User: The target is 3-dehydroquinate dehydratase from Bacteroidota: MNVFIINGVNLGQLGTREVDIYGHLSFDEYLRDLVNQYPDVNIDYLQEDDEGELAQAIAEARDYAGIILNPGAFTHTSVAVADAIRTTPCPVVEVHLSNIFGREPYRLRNMVSSYCIGSICGLGLDGYRLALEHILKKCSTR
The starting minibinder is: HDYANLNPEEKVVIKEADDIVMAVLELFAGFLQEAAKNGGTNDDVLAKTYAILDERMQALIAELGAKYADLIEEYKEDFKSFLKDDLLQ

Here is the predicted structure of the unmutated complex.
């Protein structure tokens, strides 16, 4: 089983400041632990800062049970990322570490969430594991 | 602040401020991509973005009048926190 984790623009330092309740100092350390926790799952990872390259990676993805996408700032700005999510044959689960919901108009404008099969927000780095568990469960109940 | 329960005049003011915020949000995404290529930091991107946002909101206050300055400043400061705390995660 193949799962693709994709982090958008400038998320290479993700999780480094809010010294998390999960004991990780960086996303790289978290990902290493996640891979070890799921030895029967092939987890591919991409961190991509360029909007066009990110959209292309999503749109060209093949043979994944799911994509776990943290679009970062592109969540609210990128038609290209939104179109890629609509184009890819892979189901996409959106993840944000913080709770991005609120009543401010700029929070309500979301380019990508409606094209994802679901979103996990505000649960820190554990959002990636929860998204992975959903993808694994979805495949097992087919 | 509950921006959903504004009076009609305040709704117009927030719409004008939100047009600025949406334009600045596009610049912010571009600055992040540029910094990634050139070794810039997230703090440098925030500083540059905040300077542009501050300038444009001051121009809006000057256009609409001091009566709305507090509302516009609050919206601006809420958006600054959103960039730092929610988008840069």
């Amino acid at each position: 089983m193949n799962v693709f984790i994709i982090n958008g623009v400038n998320l290479g330092q993700l999780g480094t400041r809010e010294v998390d309740i999960y004991g990780h100092l960086s996303f790289d350390e978290y990902l290493r632990d996640l891979v070890n926790q799921y030895p029967d799952v092939n987890i591919d990872y991409l961190q991509e800062d360029d909007e066009g390259e990110l959209a292309q990676a999503i749109a060209e993805a093949r043979d994944y049970a799911g994509i776990i996408l943290n679009p970062g700032a592109f969540t609210h700005t990128s038609v290209a990322v939104a179109d890629a999510i609509r184009t890819t044959p892979c189901p996409v689960v959106e993840v944000h570490l913080s709770n991005i919901f609120g009543r401010e108009p700029y929070r309500l404008r979301n380019m990508v969430s409606s094209y994802c099969i679901g979103s996990i927000c505000g649960l820190g780095l554990d959002g990636y594991r929860l998204a992975l568990e959903h993808i694994l469960k979805k495949c097992s109940t087919r | 602040h509950d921006y959903a329960n504004l009076n009609p005049e305040e709704k117009v003011v927030i719409k004008e401020a939100d047009d600025i915020v949406m334009a600045v949000l596009e610049l912010f995404a571009g600055f992040l991509q540029e910094a990634a290529k050139n070794g810039g930091t997230n703090d440098d991107v925030l500083a540059k973005t905040y300077a542009i946002l501050d300038e444009r909101m001051q121009a809006l206050i000057a256009e609409l009048g001091a009566k709305y300055a507090d509302l516009i400043e609050e919206y601006k400061e809420d958006f600054k926190s959103f960039l730092k705390d929610d988008l840069l995660q």

Advisor: All structures and binding effects here are predictions from evaluating modelled complexes, not measurements.

User: What does the first trial, D18→L/Q33→T/Y75→H in the binder, do?

Advisor: Predicted affinity decreases sharply, and the variant has no reliable placement. In the parent sequence, D18 lies against target P105, Y75 against target P105 and Y106, and Q33 meets target F74 and hydrogen-bonds to the E51 backbone. Shorter threonine may not reach that far, but the mutations cannot be separated.

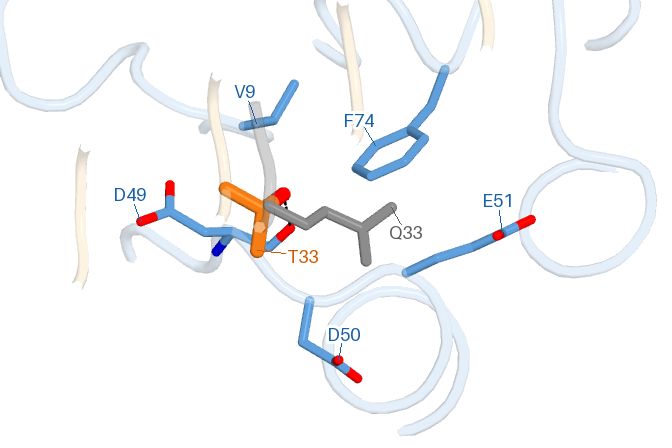
Q33→T near target E51 and F74, with the old side chain gray, the new one orange and target residues blue. In every panel, a dashed line is a polar contact in that particular model; the description keeps to bonds found in a majority of the models.

User: What about L25→Q/D78→V/F79→M?

Advisor: This ranks far worse, with no dependable pose. L25, in the first helix, rests on target T77, while D78 and F79, in the third, engage target Y106. Losing leucine's nonpolar surface or phenylalanine's ring could matter.

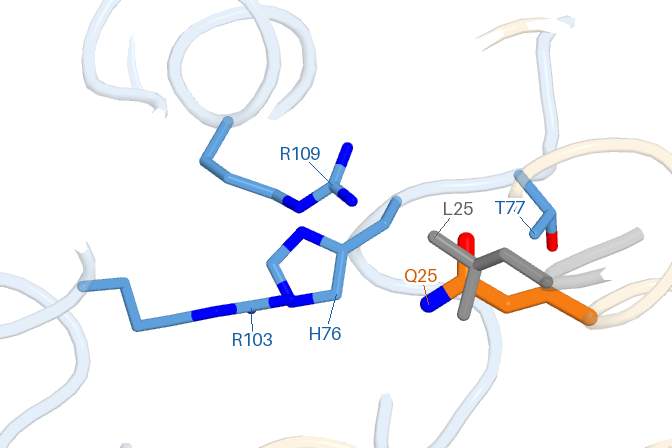
L25→Q near target H76 and T77.

User: And D18→N/L25→D/F28→Y?

Advisor: It is a much poorer predicted binder, and its position is uncertain. The original residues touch target P105, T77 and A73, respectively. Adding a charge and a hydroxyl to the helix's nonpolar face may be costly.

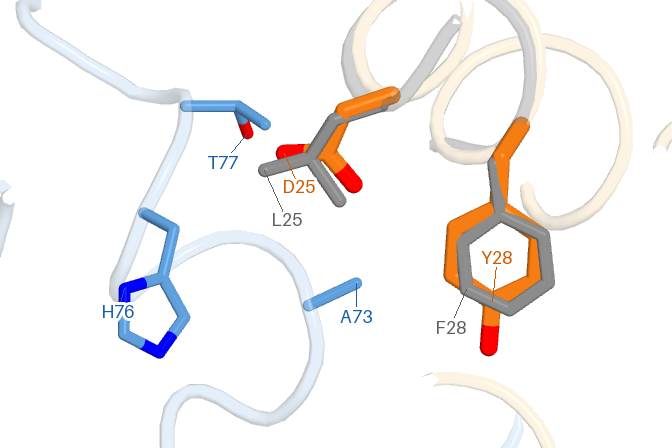
L25→D/F28→Y laid onto the parent's pose, near target A73, H76 and T77.

User: How does A4→D fare?

Advisor: Predicted affinity increases. Alanine in this N-terminal loop only grazes target R103, whereas aspartate lies against it and forms a salt bridge. Binder D2 gives up its own bridge, so the gain may reflect a better-placed negative charge. Binder A29 also reaches target T77, while M22 leaves target Y106. This becomes the parent sequence.

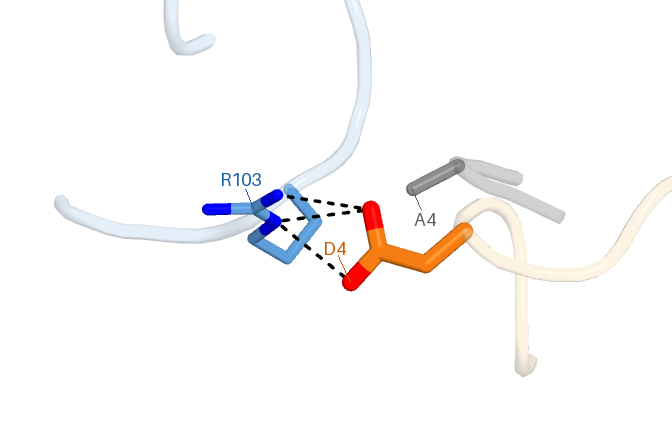
A4→D beside target R103.

User: What happens with Q33→M?

Advisor: It ranks about the same. Methionine keeps the contact with target F74 and trades the hydrogen bond to target E51 for nonpolar contact, apparently an even exchange. Q33 stays.

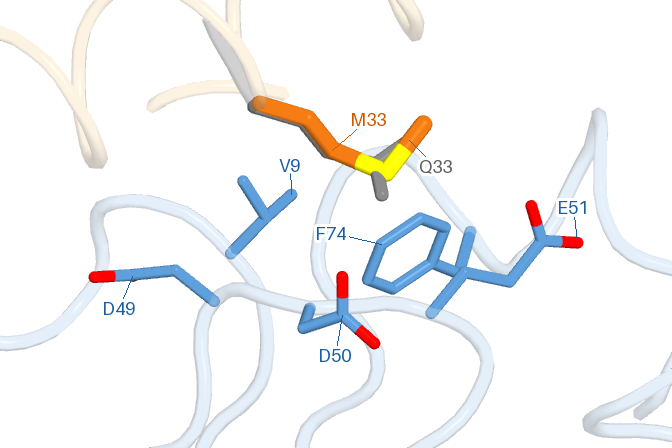
Q33→M near target E51 and F74.

User: What does D4→R/A36→I/F82→W do?

Advisor: It is predicted to impair binding severely, and no trustworthy pose emerges. Arginine replaces the partner of target R103 with a like charge. The other mutations add bulk where A36 meets target D49 and F82 nestles among target H76, Y106 and R107. Any could contribute.

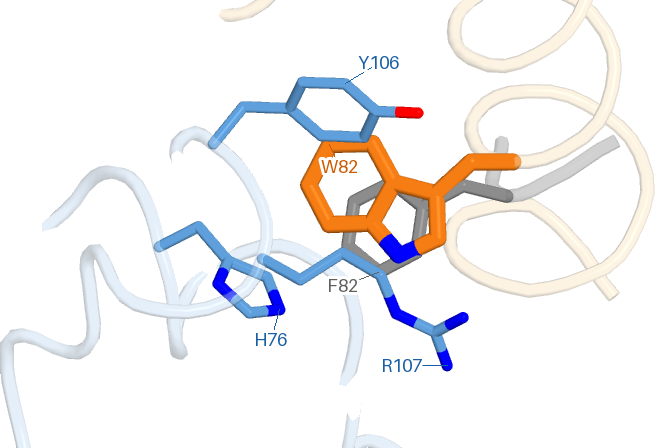
F82→W near target H76, Y106 and R107.

User: And I14→F/D43→V/D86→E?

Advisor: This is predicted to bind much more weakly. F14 makes fuller contact with target P105, and V43 loses a faint contact with target R17. E86 still hydrogen-bonds to target S98 but lacks the salt bridge to target R107, suggesting that aspartate's length suits this spot. Binder F79 also loses its backbone hydrogen bond to target Y106.

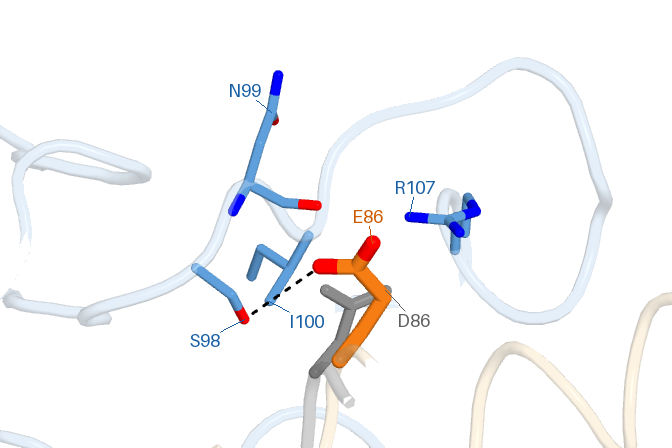
D86→E near target S98 and R107.

User: How about D18→L/Y75→Q/K84→R?

Advisor: It ranks far worse and cannot be placed reliably. K84 only brushes target R17, but D18 and Y75 both meet target P105. As in the first trial, they change together, so the lost acid and the lost tyrosine ring are both suspects.

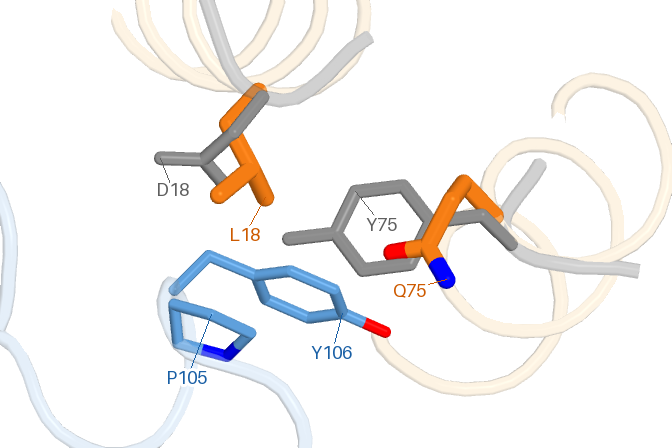
D18→L/Y75→Q near target P105 and Y106.

User: What comes of L32→H/L46→K/D78→H?

Advisor: Predicted affinity decreases greatly. H32 keeps leucine's contacts with target V9 and N10 and adds a hydrogen bond to target D49. H78 hydrogen-bonds to target E104 but loses the backbone bond to Y106, and position 46 stays off the interface. The binder shifts and its Q33 leaves target E51 and F74, which may outweigh the new bonds.

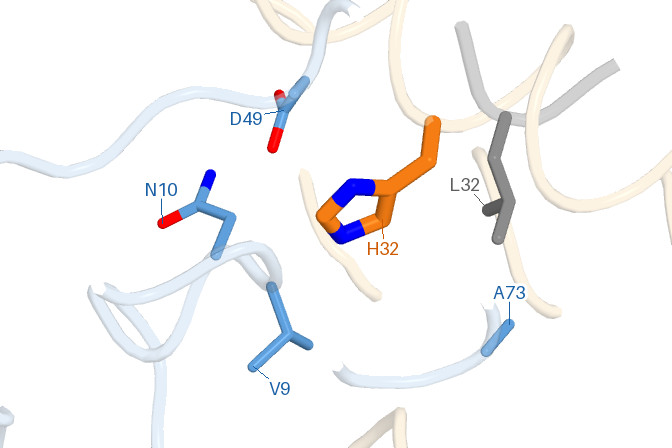
L32→H near target V9, N10 and D49.

User: And L32→K/F79→Y/D85→H?

Advisor: This is a far poorer predicted binder, without a credible pose. Lysine brings a charge to where leucine meets target V9 and N10, a plausible penalty. However, F79 against target Y106 and D85 at the edge of target S98 change too.

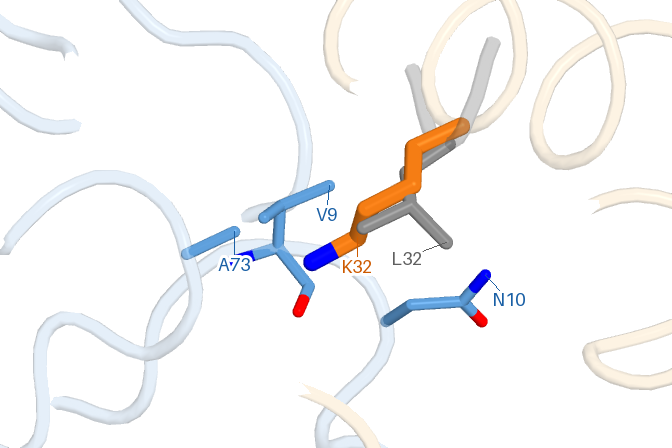
L32→K laid onto the parent's pose, near target V9 and N10.

User: What does M22→Q/Y75→L/D85→S do?

Advisor: It ranks worse. Q22 keeps methionine's contact with target R109 and adds hydrogen bonds to the target backbone at H76 and R109. L75 loses target P105 and Y106, and S85 no longer brushes target S98. The new bonds may not repay the loss of tyrosine's broad ring.

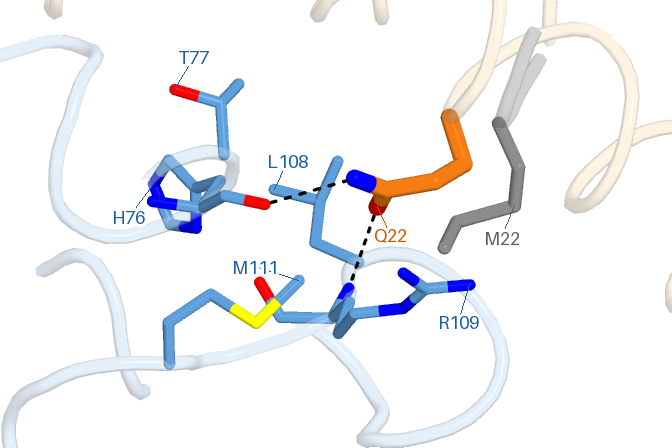
M22→Q near target H76 and R109.

User: What about A23→D alone?

Advisor: It is predicted to impair binding. Neither residue makes lasting contact with the target, so contacts do not explain this. Aspartate suits helices less well than alanine, which may play a part.

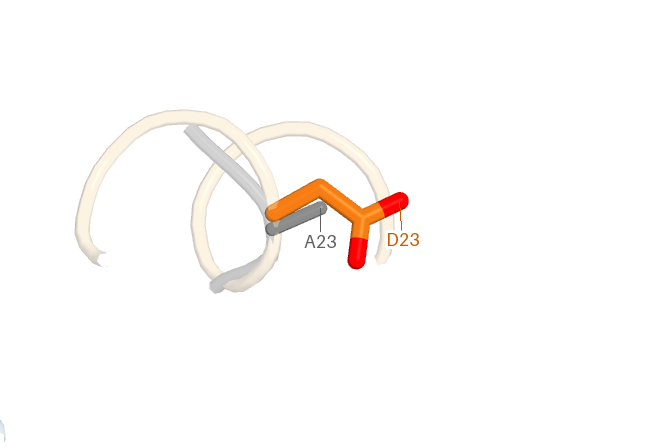
A23→D, with no target residue close enough to be drawn.

User: How does Y3→F/L25→Y/L87→H do?

Advisor: It is predicted to bind far more weakly. F3 still meets target E104, Y25 extends from target T77 to hydrogen-bond with H76, and H87 spreads from target A73 to L11 and G72. But the binder moves, and its N42 and F79 lose hydrogen bonds to target N10 and Y106. The new rings may fit only by displacing it.

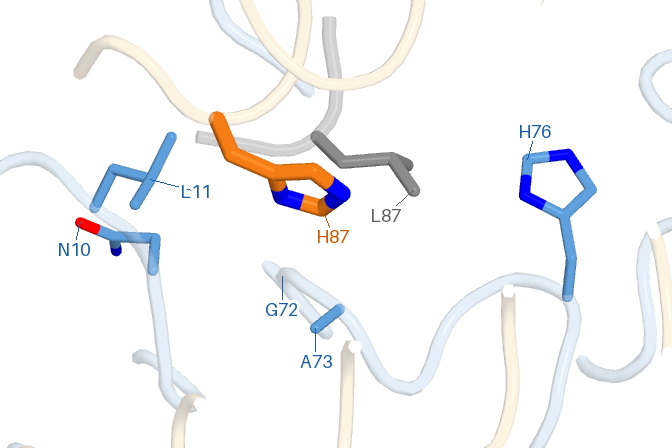
L87→H near target L11, G72 and A73.

User: And Y3→W/E26→K/D78→S?

Advisor: This is predicted to improve binding. The larger W3 covers target R103 as well as E104, while K26 gives up faint contacts with target T77 and R109. S78 removes a negative charge beside target E104, hydrogen-bonds to E104 and Y106, and keeps the backbone bond to Y106. Relieved repulsion is a plausible contributor, though no mutation is isolated. All three enter the parent sequence.

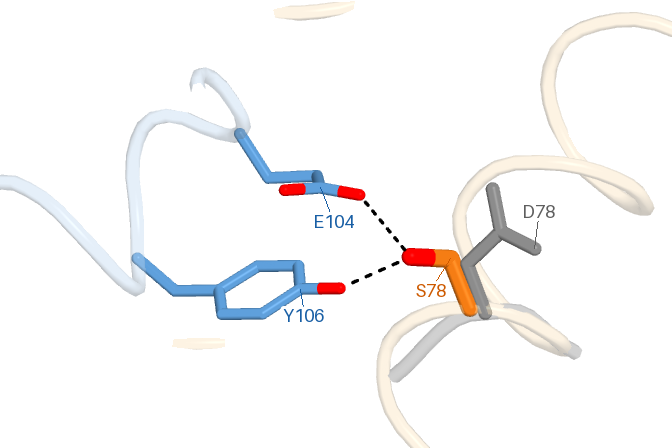
D78→S beside target E104 and Y106.

User: What happens with L32→M?

Advisor: Predicted affinity decreases. Methionine keeps target V9 and N10 and also reaches L11, but binder D85 loses a backbone hydrogen bond to target S98, and Q89 leaves target H96. Leucine's branched shape may seat the binder better.

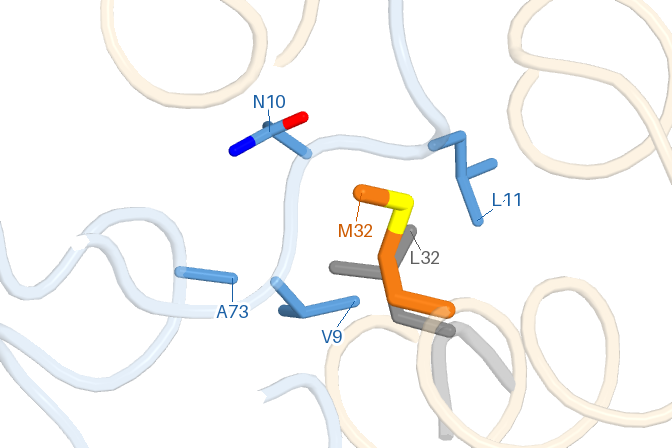
L32→M near target V9, N10 and L11.

User: What about L25→P/N42→P/F79→L?

Advisor: It ranks far worse. P25 moves from target H76 and T77 to A73, F74 and T77, and P42 trades the hydrogen bond to target N10 for contact with L11 and L14. L79 still holds target Y106. The binder shifts, perhaps because proline lacks the backbone NH that helices rely on.

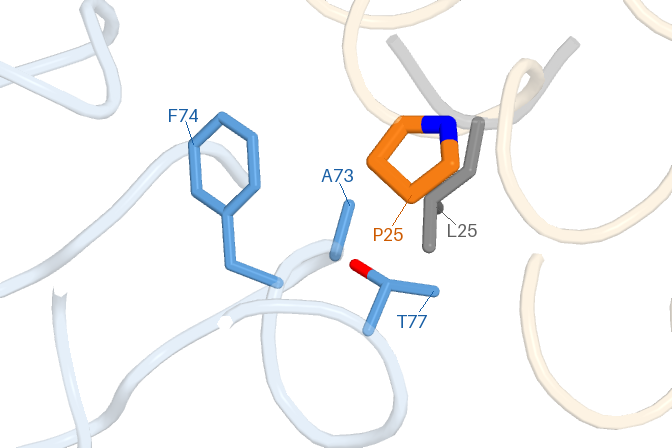
L25→P, with the old binder laid onto the new pose, near target A73, F74 and T77.

User: And I14→V/A29→V/Q33→M?

Advisor: This is a better predicted binder. V14, like isoleucine, only skims target P105. V29 extends alanine's contact with target T77 to A73 and F74, and M33 again trades a hydrogen bond for nonpolar contact with target E51 and F74. Since Q33→M alone was neutral earlier, fuller packing by V29 is a likely but unproven explanation. All three join the parent sequence.

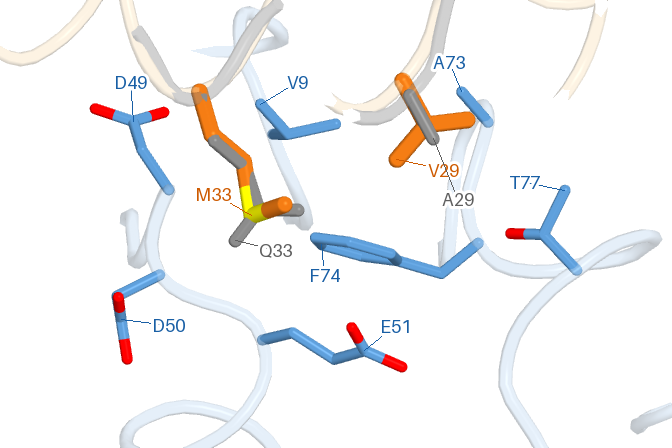
A29→V/Q33→M near target E51, A73, F74 and T77.

User: How does K37→T/F79→Y/L87→M fare?

Advisor: It is predicted to bind more weakly. Position 37 stays clear of the target, Y79 keeps the contacts with target Y106, and M87 reaches target H76 as well as A73. The cost may lie elsewhere: binder Q89 loses its hydrogen bonds to target N70 and L97, and M33 leaves target E51.

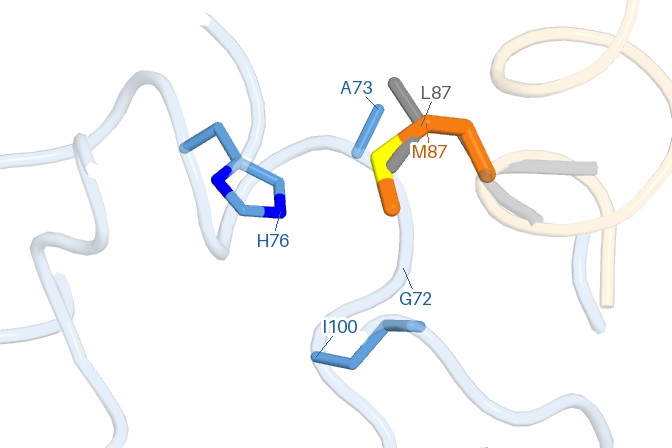
L87→M near target A73 and H76.

User: What does A36→F do?

Advisor: It ranks worse. The ring touches target D49 just as alanine does, while binder M33 loses target E51 and D86 loses target I100. Bulk here seems to loosen other contacts without adding a partner.

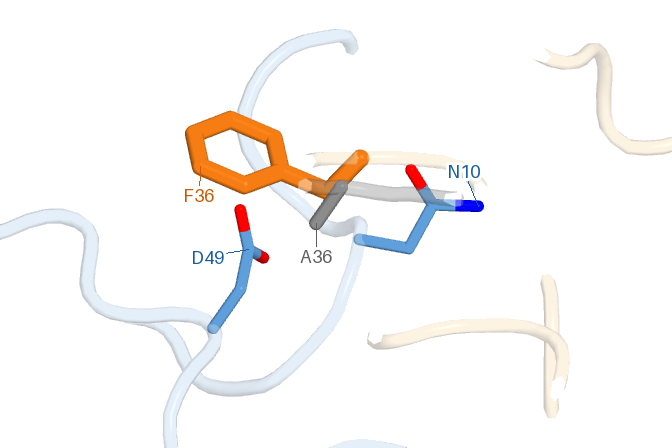
A36→F near target N10 and D49.

User: Which design is best overall, and what does this target want?

Advisor: The best carries Y3→W/A4→D/I14→V/E26→K/A29→V/Q33→M/D78→S and is a far better predicted binder than the start, with a confidently modelled interface.

Its sequence is: HDWDNLNPEEKVVVKEADDIVMAVLKLFVGFLMEAAKNGGTNDDVLAKTYAILDERMQALIAELGAKYADLIEEYKESFKSFLKDDLLQ

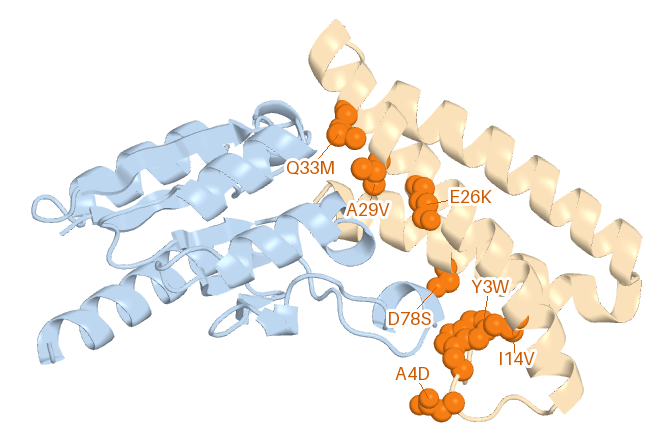
The final complex, with the target pale blue, the binder pale orange and side chains that differ from the start as orange spheres.

The predictions favor nonpolar side chains along the binder's first helix: L25 and V29 on the target's A73, F74 and T77 patch, L32 at target V9 and N10, and a small A36 at target D49. Binder position 33 accepts glutamine or methionine. The rings of binder Y75, F79 and F82 gather around target Y106, and W3 covers target R103 and E104.

The favored polar pairings are binder D4, D18 and D86 with target R103, R109 and R107, respectively, and a small, neutral S78 beside target E104. Binder N42 hydrogen-bonds to target N10, and Q89 to target N70 and L97.

The predictions disfavor phenylalanine at binder position 36, methionine at 32 and aspartate at 23. With less certainty, since these come in combinations, they also argue against charges on the nonpolar face, prolines in the helices, and added contacts that displace existing ones.